The binder covered a surface of a bacterial phosphotyrosine protein phosphatase I domain-containing protein where methionines and a leucine lay among acidic side chains and exposed loop backbone. All structures and outcomes described here were computed, and remain plausible predictions unconfirmed by experiment.

Target sequence: MMILFVCQSNVGRSQVAHGFFQSMSKHESMTAGTEVEQIMAEYPAPTRMVKDDPRHRNSIPYMKGQGIDISENLRDQLTQEMVVEVDRVIVMADRETWPDYLRSADNVTAWDMTDPVGRDAEFAGQIFDEIKSRVEKLVAEIG

Starting minibinder, 74 residues: QSDADREAEREEQLEAFMREFAQLMKQFRKFLRKYRNPDRPRTRRGRRRRRFSYRRLMRRFRQFMRSFRRFLRQ

The two are predicted to dock like this:
């Protein structure tokens, strides 16, 4: 199976889910964000790597504490082709940011996860802990 | 800010581009290993996934090149 984890900026929630999924499953996963191009136009970063987004303060140290390095993962803008090609899409982005092809797709599940960007490490850690729990359940479901 | 500071920032940006290029090359090598292995089964689903993976990789290279060319013009 191939799973697509989607958030808004592709530096936090989707990357954390992907890191846990890859550590726990034989199946493949990808990541994308609903607003990556928009955010990078407004807030330029030197690379498309997670570590170079000035707003990624909490996901990298959280995952390092879990023994997982996401720092050099690349950010991607969500596309219709991605949604069509993968087996399941897990979306953790605010509904307002969903493109039409995501709203109409039949392989989409939403996880209601508060955006941790701009929050302190303790709050962000609680969000990432919940994502870990949901990924564990997903891995058990798909085998 | 001083000329030395501006040169340091430019050097740091160049190093960042080199790191991103190295990451893209890792992904290109991974793609080649997966889809050039003669022992892998070749199915319609597998061929579709190969084309998708190739298009995604090429999009990342094009995005990188646009950013790098912009940097060089500065």
């Amino acid at each position: 199976m191939m799973i697509l984890f989607v958030c808004q900026s592709n530096v936090g929630r989707s990357q954390v889910a992907h890191g846990f999924f890859q550590s726990m499953s034989k199946h493949e996963s990808m990541t994308a964000g609903t607003e990556v191009e928009q955010i990078m136009a407004e807030y330029p970063a030197p690379t498309r790597m997670v570590k170079d987004d000035p707003r990624h303060r909490n996901s990298i140290p959280y995952m390092k504490g879990q023994g997982i390095d996401i720092s050099e993962n690349l950010r991607d803008q969500l596309t219709q082709e991605m949604v069509v090609e993968v087996d399941r899409v897990i979306v953790m982005a605010d509904r307002e940011t969903w493109p039409d092809y995501l709203r109409s797709a039949d392989n989409v599940t939403a996880w209601d996860m508060t955006d941790p960007v701009g929050r302190d490490a303790e709050f962000a850690g609680q969000i990432f802990d919940e994502i870990k729990s949901r990924v564990e359940k997903l891995v058990a479901e798909i085998g | 800010q001083s000329d030395a500071d501006r040169e340091a920032e430019r050097e740091e940006q160049l190093e960042a581009f080199m790191r991103e290029f190295a990451q893209l090359m890792k992904q290109f090598r991974k793609f080649l290993r997966k889809y050039r292995n003669p022992d892998r089964p070749r199915t319609r689903r597998g061929r579709r996934r190969r084309r998708f993976s190739y298009r995604r990789l090429m999009r990342r290279f094009r995005q990188f090149m646009r950013s790098f060319r912009r940097f060089l013009r500065q």

Binder helix 1 lay along the target loops around P46 to M49 and L74. Helix 3 set F52 against target M30 and M82 and paired arginines with target D76, E81, E85 and D87. Each variant was made from the template, meaning the best design up to that point.

## Variant 1

Applied to the template, R60->F + S67->E was predicted to disfavor binding strongly. Binder R60 had rested on target L74 and paired with D76, whereas binder S67 had no stable partner. The variant could not be placed reliably. Losing the salt bridge may have mattered, as may adding negative charge opposite an acidic surface.

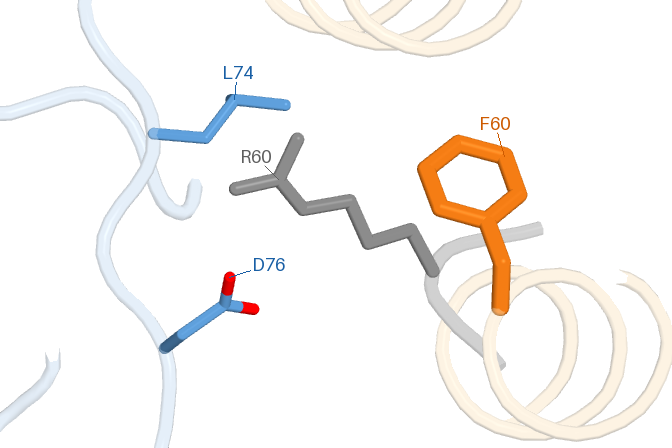
R60->F overlaid on the template's pose, with the old side chain gray, the new one orange, and target L74 and D76 blue. Each close-up shows one of several predicted models, with close polar atoms joined by dashes; a bond that most other predictions lack is treated as absent in the text.

## Variant 2

Modeling suggested that R45->Y + F52->Y greatly loosened binding. Binder R45 had paired with target D87, and F52 had nestled among target M30, E81, M82 and E85. No dependable binding mode emerged, possibly because a hydroxyl at position 52 was costly to bury against methionines.

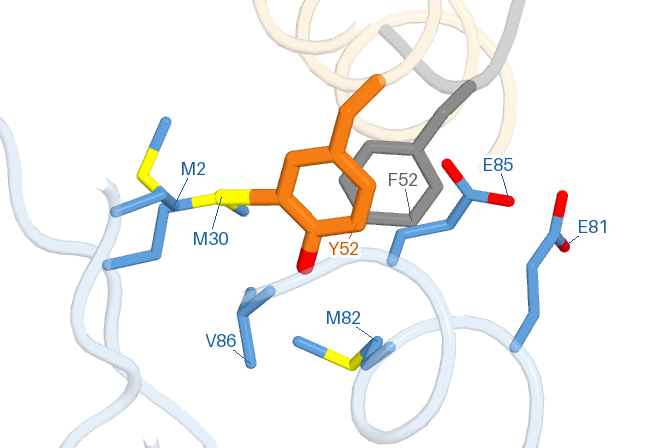
F52->Y with target M30, E81, M82 and E85.

## Variant 3

Introduced into the binder, Q23->Y + Q27->Y was a major setback for predicted binding. Q23 had lain against target M49 and L74, while Q27 only grazed L74. The binder's placement became uncertain, perhaps because two aromatic rings were too bulky for these loops.

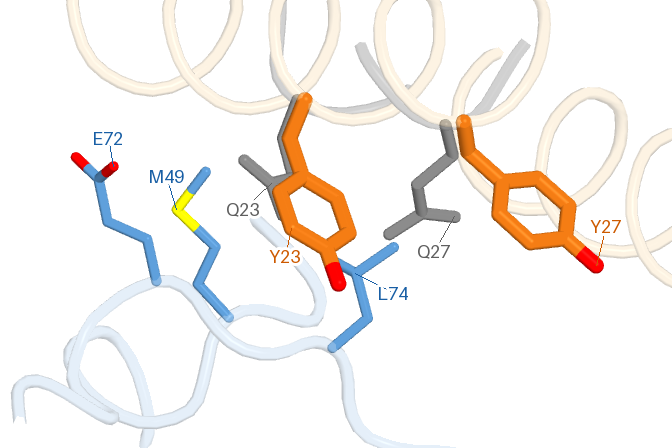
Q23->Y + Q27->Y with target M49, E72 and L74.

## Variant 4

The binder was changed by S53->Q, and predicted binding was enhanced. Serine had made no lasting contact, whereas the longer glutamine just reached target M2 and M30. It may have filled space at the edge of the methionine patch, although the contact was slight. This variant became the template.

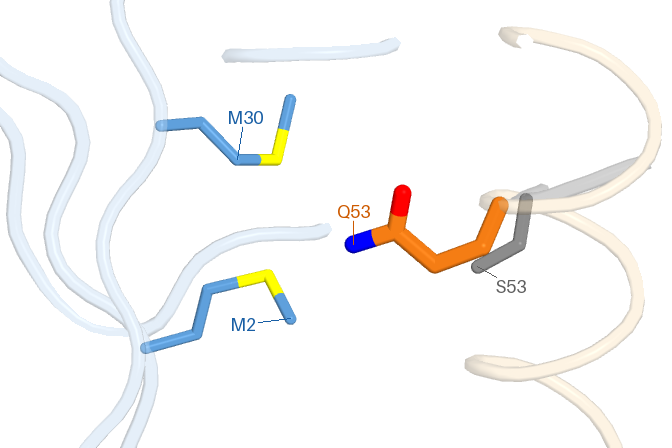
S53->Q with target M2 and M30.

## Variant 5

The mutations E20->R + R49->M were made, and computed binding declined sharply. Binder E20 had touched target T47 and hydrogen-bonded to the backbone of target R48; arginine instead brought like charge against that residue. Binder R49 had engaged target M2, the E85 backbone and D87, while methionine merely brushed M2 and E85. Either loss of polar pairing could explain the decline.

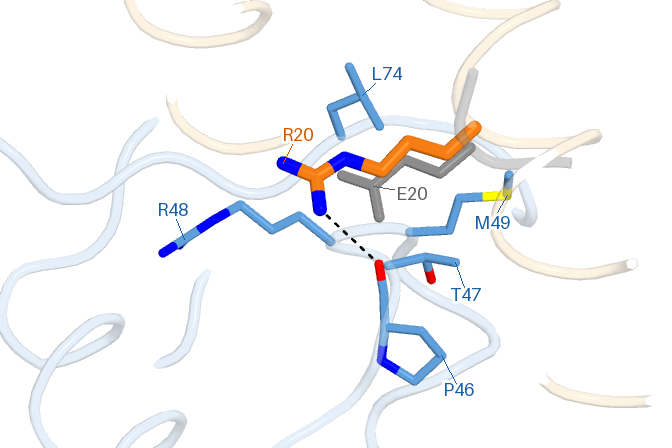
E20->R with target T47, R48 and M49.

## Variant 6

Applied to the template, R56->M + R69->Q was roughly binding-neutral in the prediction and was not kept. Binder position 56 stayed on target M30 and traded its D76 salt bridge for packing against M82, apparently an even exchange. Binder Q53 settled onto target M2, binder R60 lost its packing on target L74, and position 69 remained unengaged.

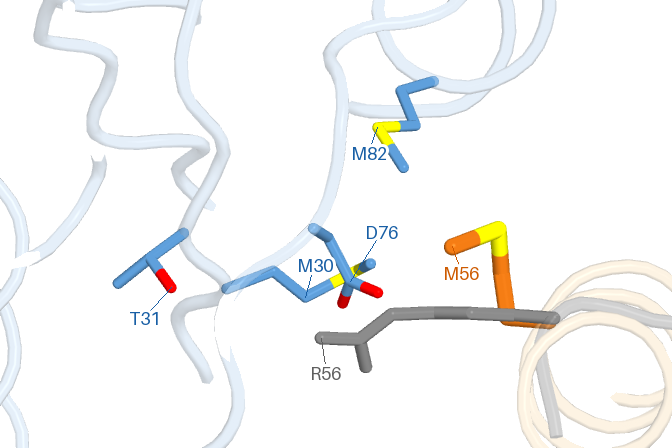
R56->M with target M30, D76 and M82.

## Variant 7

The modeled complex suggested that R48->L + R49->K loosened binding substantially. Binder R48 had formed a salt bridge with target E85, which leucine scarcely reached. Binder K49 still paired with target D87 but lost the M2 contact and the E85 backbone hydrogen bond. Arginine's reach and multiple donors may therefore have mattered, although the mutations were not separated.

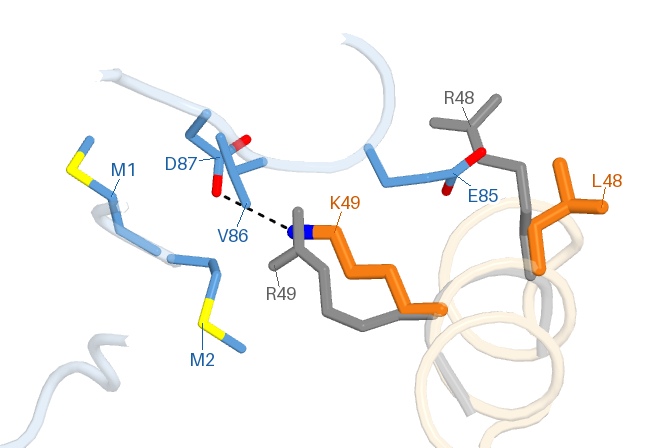
R48->L + R49->K with target M2, E85 and D87.

## Variant 8

Introduced alone, R45->H was a neutral change for predicted binding, and the template stood. The salt bridge to target D87 disappeared, as did the hydrogen bond from binder R49 to the target E85 backbone. The bridge seemed dispensable, perhaps because R49 also paired with D87.

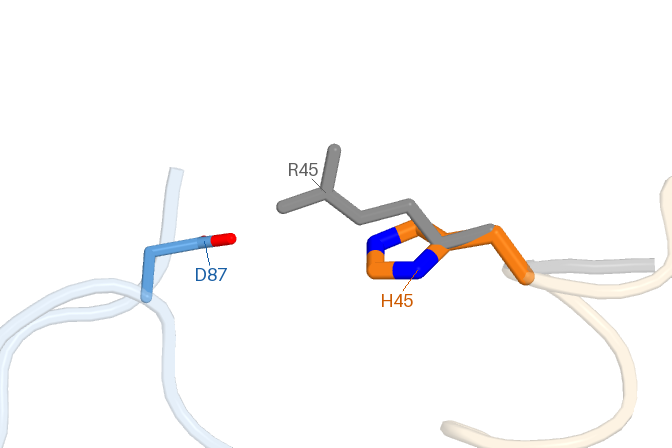
R45->H with target D87.

## Variant 9

The binder was changed by R45->Y + F52->L, with no net effect on computed binding, and neither mutation was kept. Y45 hydrogen-bonded to target D87 and the M2 backbone. L52 retained target M30, E81 and E85 but not M82, while binder Q53 and R56 gained packing on target M30 and D76, respectively. Tolerance of Y45 here pointed to Y52 as the likelier problem in variant 2.

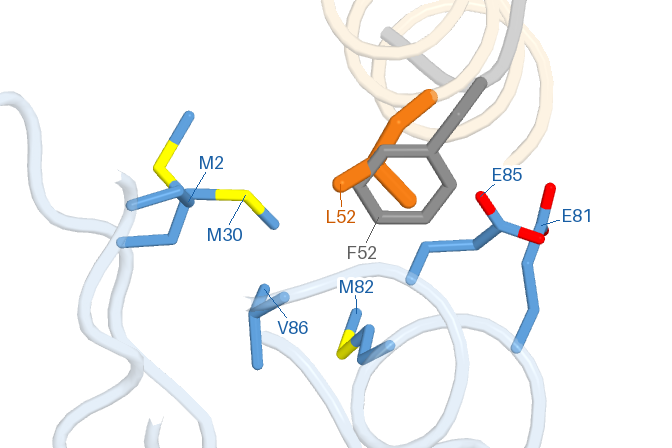
F52->L with target M30, E81, M82 and E85.

## Variant 10

With Q23->N + R55->K, the predicted outcome for binding was a decline. Asparagine preserved the hydrogen bond that Q23 made to the target E72 backbone, but lost its packing against M49, E72 and L74. Binder K55 maintained the salt bridge to target E81, so the shorter side chain at position 23 seemed the more probable cause.

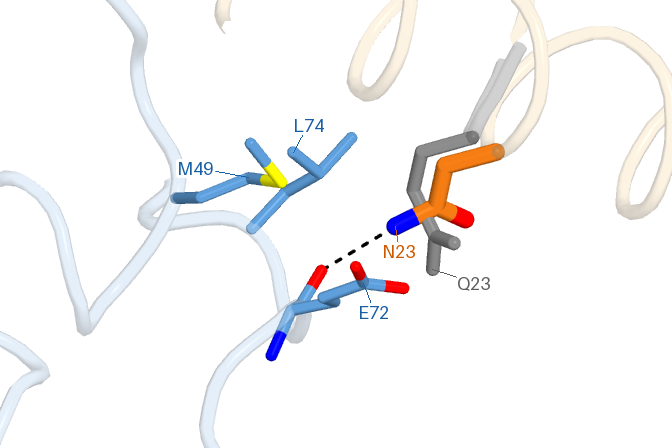
Q23->N with target M49, E72 and L74.

## Variant 11

Applied to the template, Q13->I + R56->I favored binding in the model, and both were carried forward. Binder position 13 lost its hydrogen bond and most of its contact with target P46. I56 gave up the target D76 salt bridge and lay against M30 and M82, suitable partners for a nonpolar side chain. Binder R19 gained packing on target M49 and K51, and binder E20 on target L74. Methionine had made similar contacts at position 56 without benefit, so these distant adjustments may have contributed.

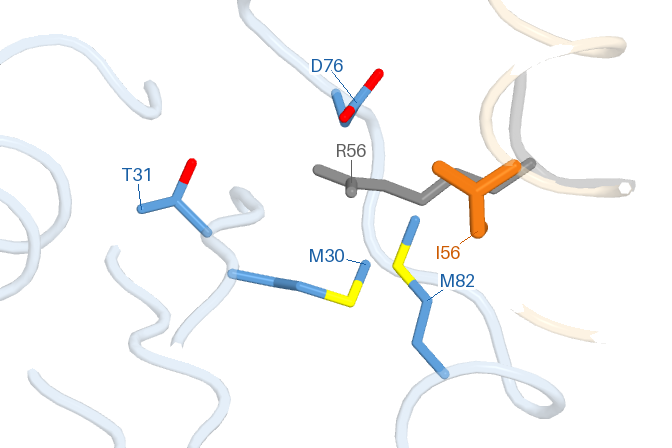
R56->I with target M30, D76 and M82.

## Variant 12

The modeled complex suggested that F17->Y + Q63->E loosened binding. Binder Y17 gained packing and a backbone hydrogen bond at target P46. Binder E63 replaced a hydrogen bond to target R48 with a salt bridge, but sat near target E37 and D76, whose repulsion may have outweighed the gains. Elsewhere, binder E20 gained a hydrogen bond to the target R48 backbone, and binder R19 lost its packing.

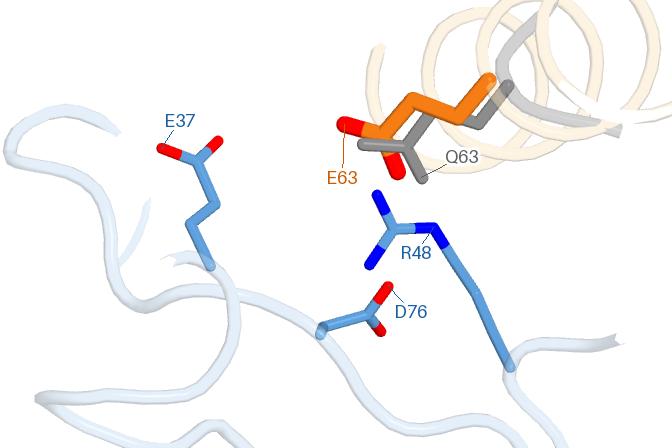
Q63->E with target E37, R48 and D76.

## Variant 13

Introduced together, R19->K + P41->V improved predicted binding and entered the template. Binder K19 stayed on target M49 and no longer pressed against K51, although the like charges remained close. Position 41 had no persistent target contact before or after, and binder Q23 lost packing on target E72. These contacts did not clearly explain the gain.

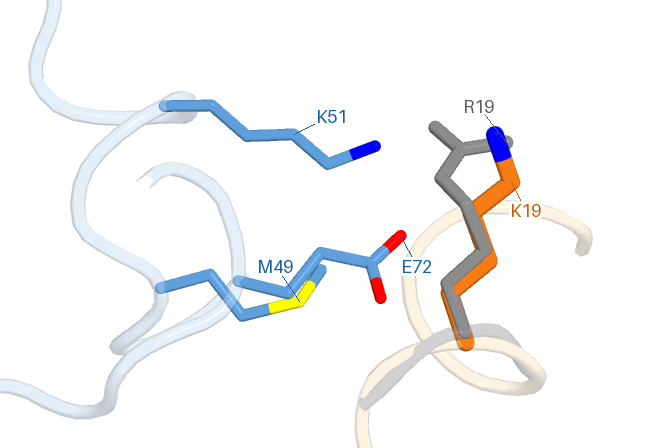
R19->K with target M49, K51 and E72.

## Variant 14

The binder was changed by F52->L + M65->G, and computed binding was enhanced, giving a new template. L52 kept target M30, E81, M82 and E85 but released V86; position 65 remained unengaged. Binder E20 and Q63 gained hydrogen bonds to the target R48 backbone and E37, respectively, and Q23 regained packing on target E72. Binder E20 and L24 lost packing on target L74, as did I56 on target M30. The binder may have reseated slightly. Because L52 had also appeared in a neutral variant, it could not take sole credit.

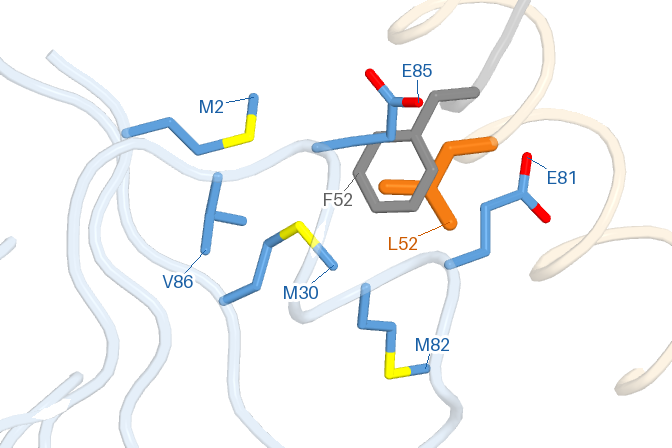
F52->L with target M30, M82, E85 and V86.

## Variant 15

The mutations R40->N + R69->Q were made, with essentially no change in predicted binding, and were set aside. Binder position 40 lost its salt bridge to target E28, position 69 again had no partner, and binder R49 gained packing on target E85. The bridge appeared to contribute little.

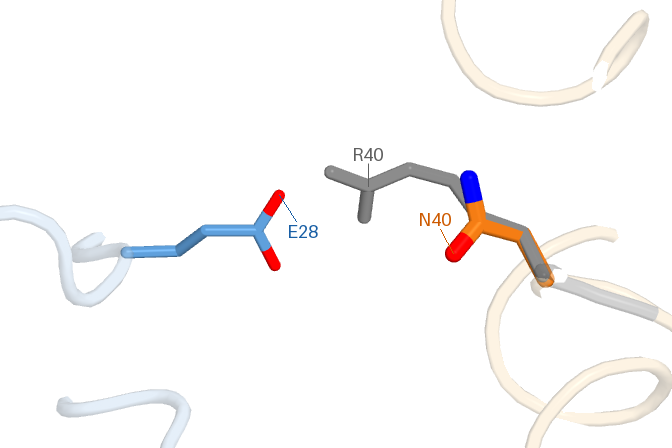
R40->N with target E28.

## Variant 16

Applied to the template, R40->I + I56->L was predicted to be about binding-neutral and was not adopted. The salt bridge to target E28 was again lost, while binder K34 gained packing there. Binder L56 kept target M82 and added contact with D76, suggesting room for either nonpolar shape.

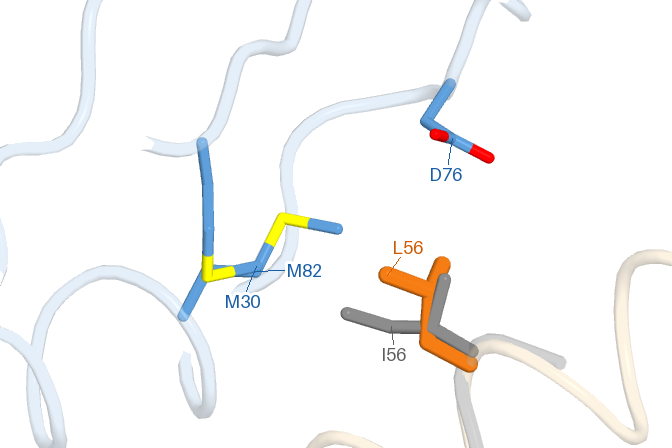
I56->L with target M30, D76 and M82.

## Variant 17

The modeled complex suggested that L24->M + R45->I left binding about the same, so the template was retained. Binder M24, like leucine, only skimmed target L74. I45 lost the salt bridge to target D87, consistent with the earlier tolerance at this position.

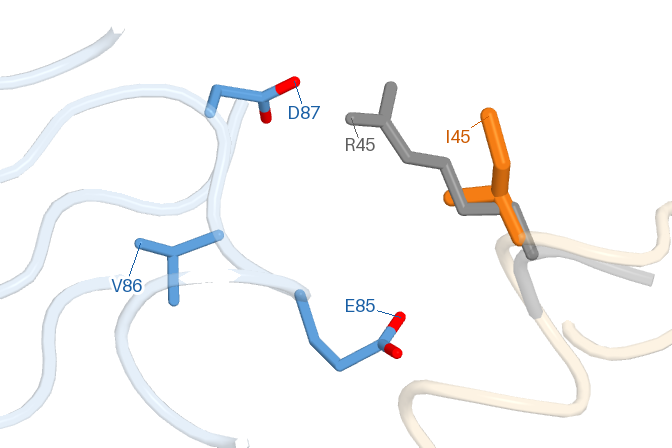
R45->I with target E85, V86 and D87.

## The resulting design

The best design was variant 14, which carried Q13->I + R19->K + P41->V + F52->L + S53->Q + R56->I + M65->G. Its predicted binding was far better than that of the starting design, and its interface was modeled with confidence.

Final sequence: QSDADREAEREEILEAFMKEFAQLMKQFRKFLRKYRNPDRVRTRRGRRRRRLQYRILMRRFRQFGRSFRRFLRQ

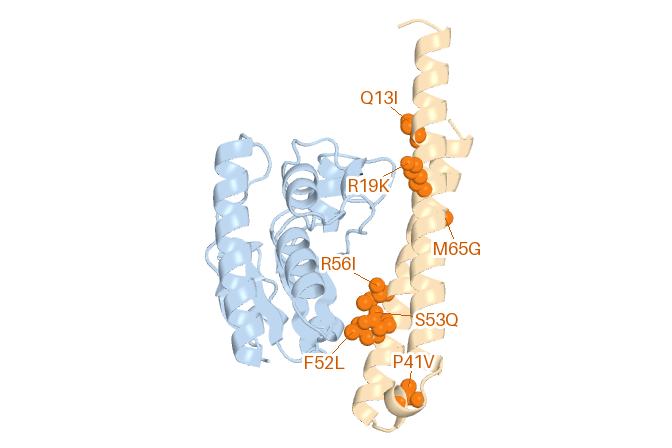
The final complex, with the target pale blue, the binder pale orange and side chains differing from the start as orange spheres.

## What the predictions favored

The predictions favored a nonpolar center on binder helix 3, bordered by positive charge. Leucine or phenylalanine at position 52 suited target M30 and M82, and position 56 accepted isoleucine, leucine or methionine in place of arginine. Around them, binder R48, R49, R55 and R60 paired with target E85, D87, E81 and D76, respectively. Every variant replacing one of these arginines fared worse, although each carried a second mutation. The salt bridges of binder R40 and R45 appeared expendable.

Along the target loops, the predictions favored glutamate at binder position 20 and glutamine at 23, both able to hydrogen-bond to backbone, with K19 lying on target M49. Neutral glutamine at position 63 suited the mixed charges of target E37 and R48. The changes to avoid, all inferred from paired mutations, were tyrosine at binder position 52, a shorter or aromatic residue at 23, arginine at 20 beside target R48, and glutamate at 63 beside target E37 and D76.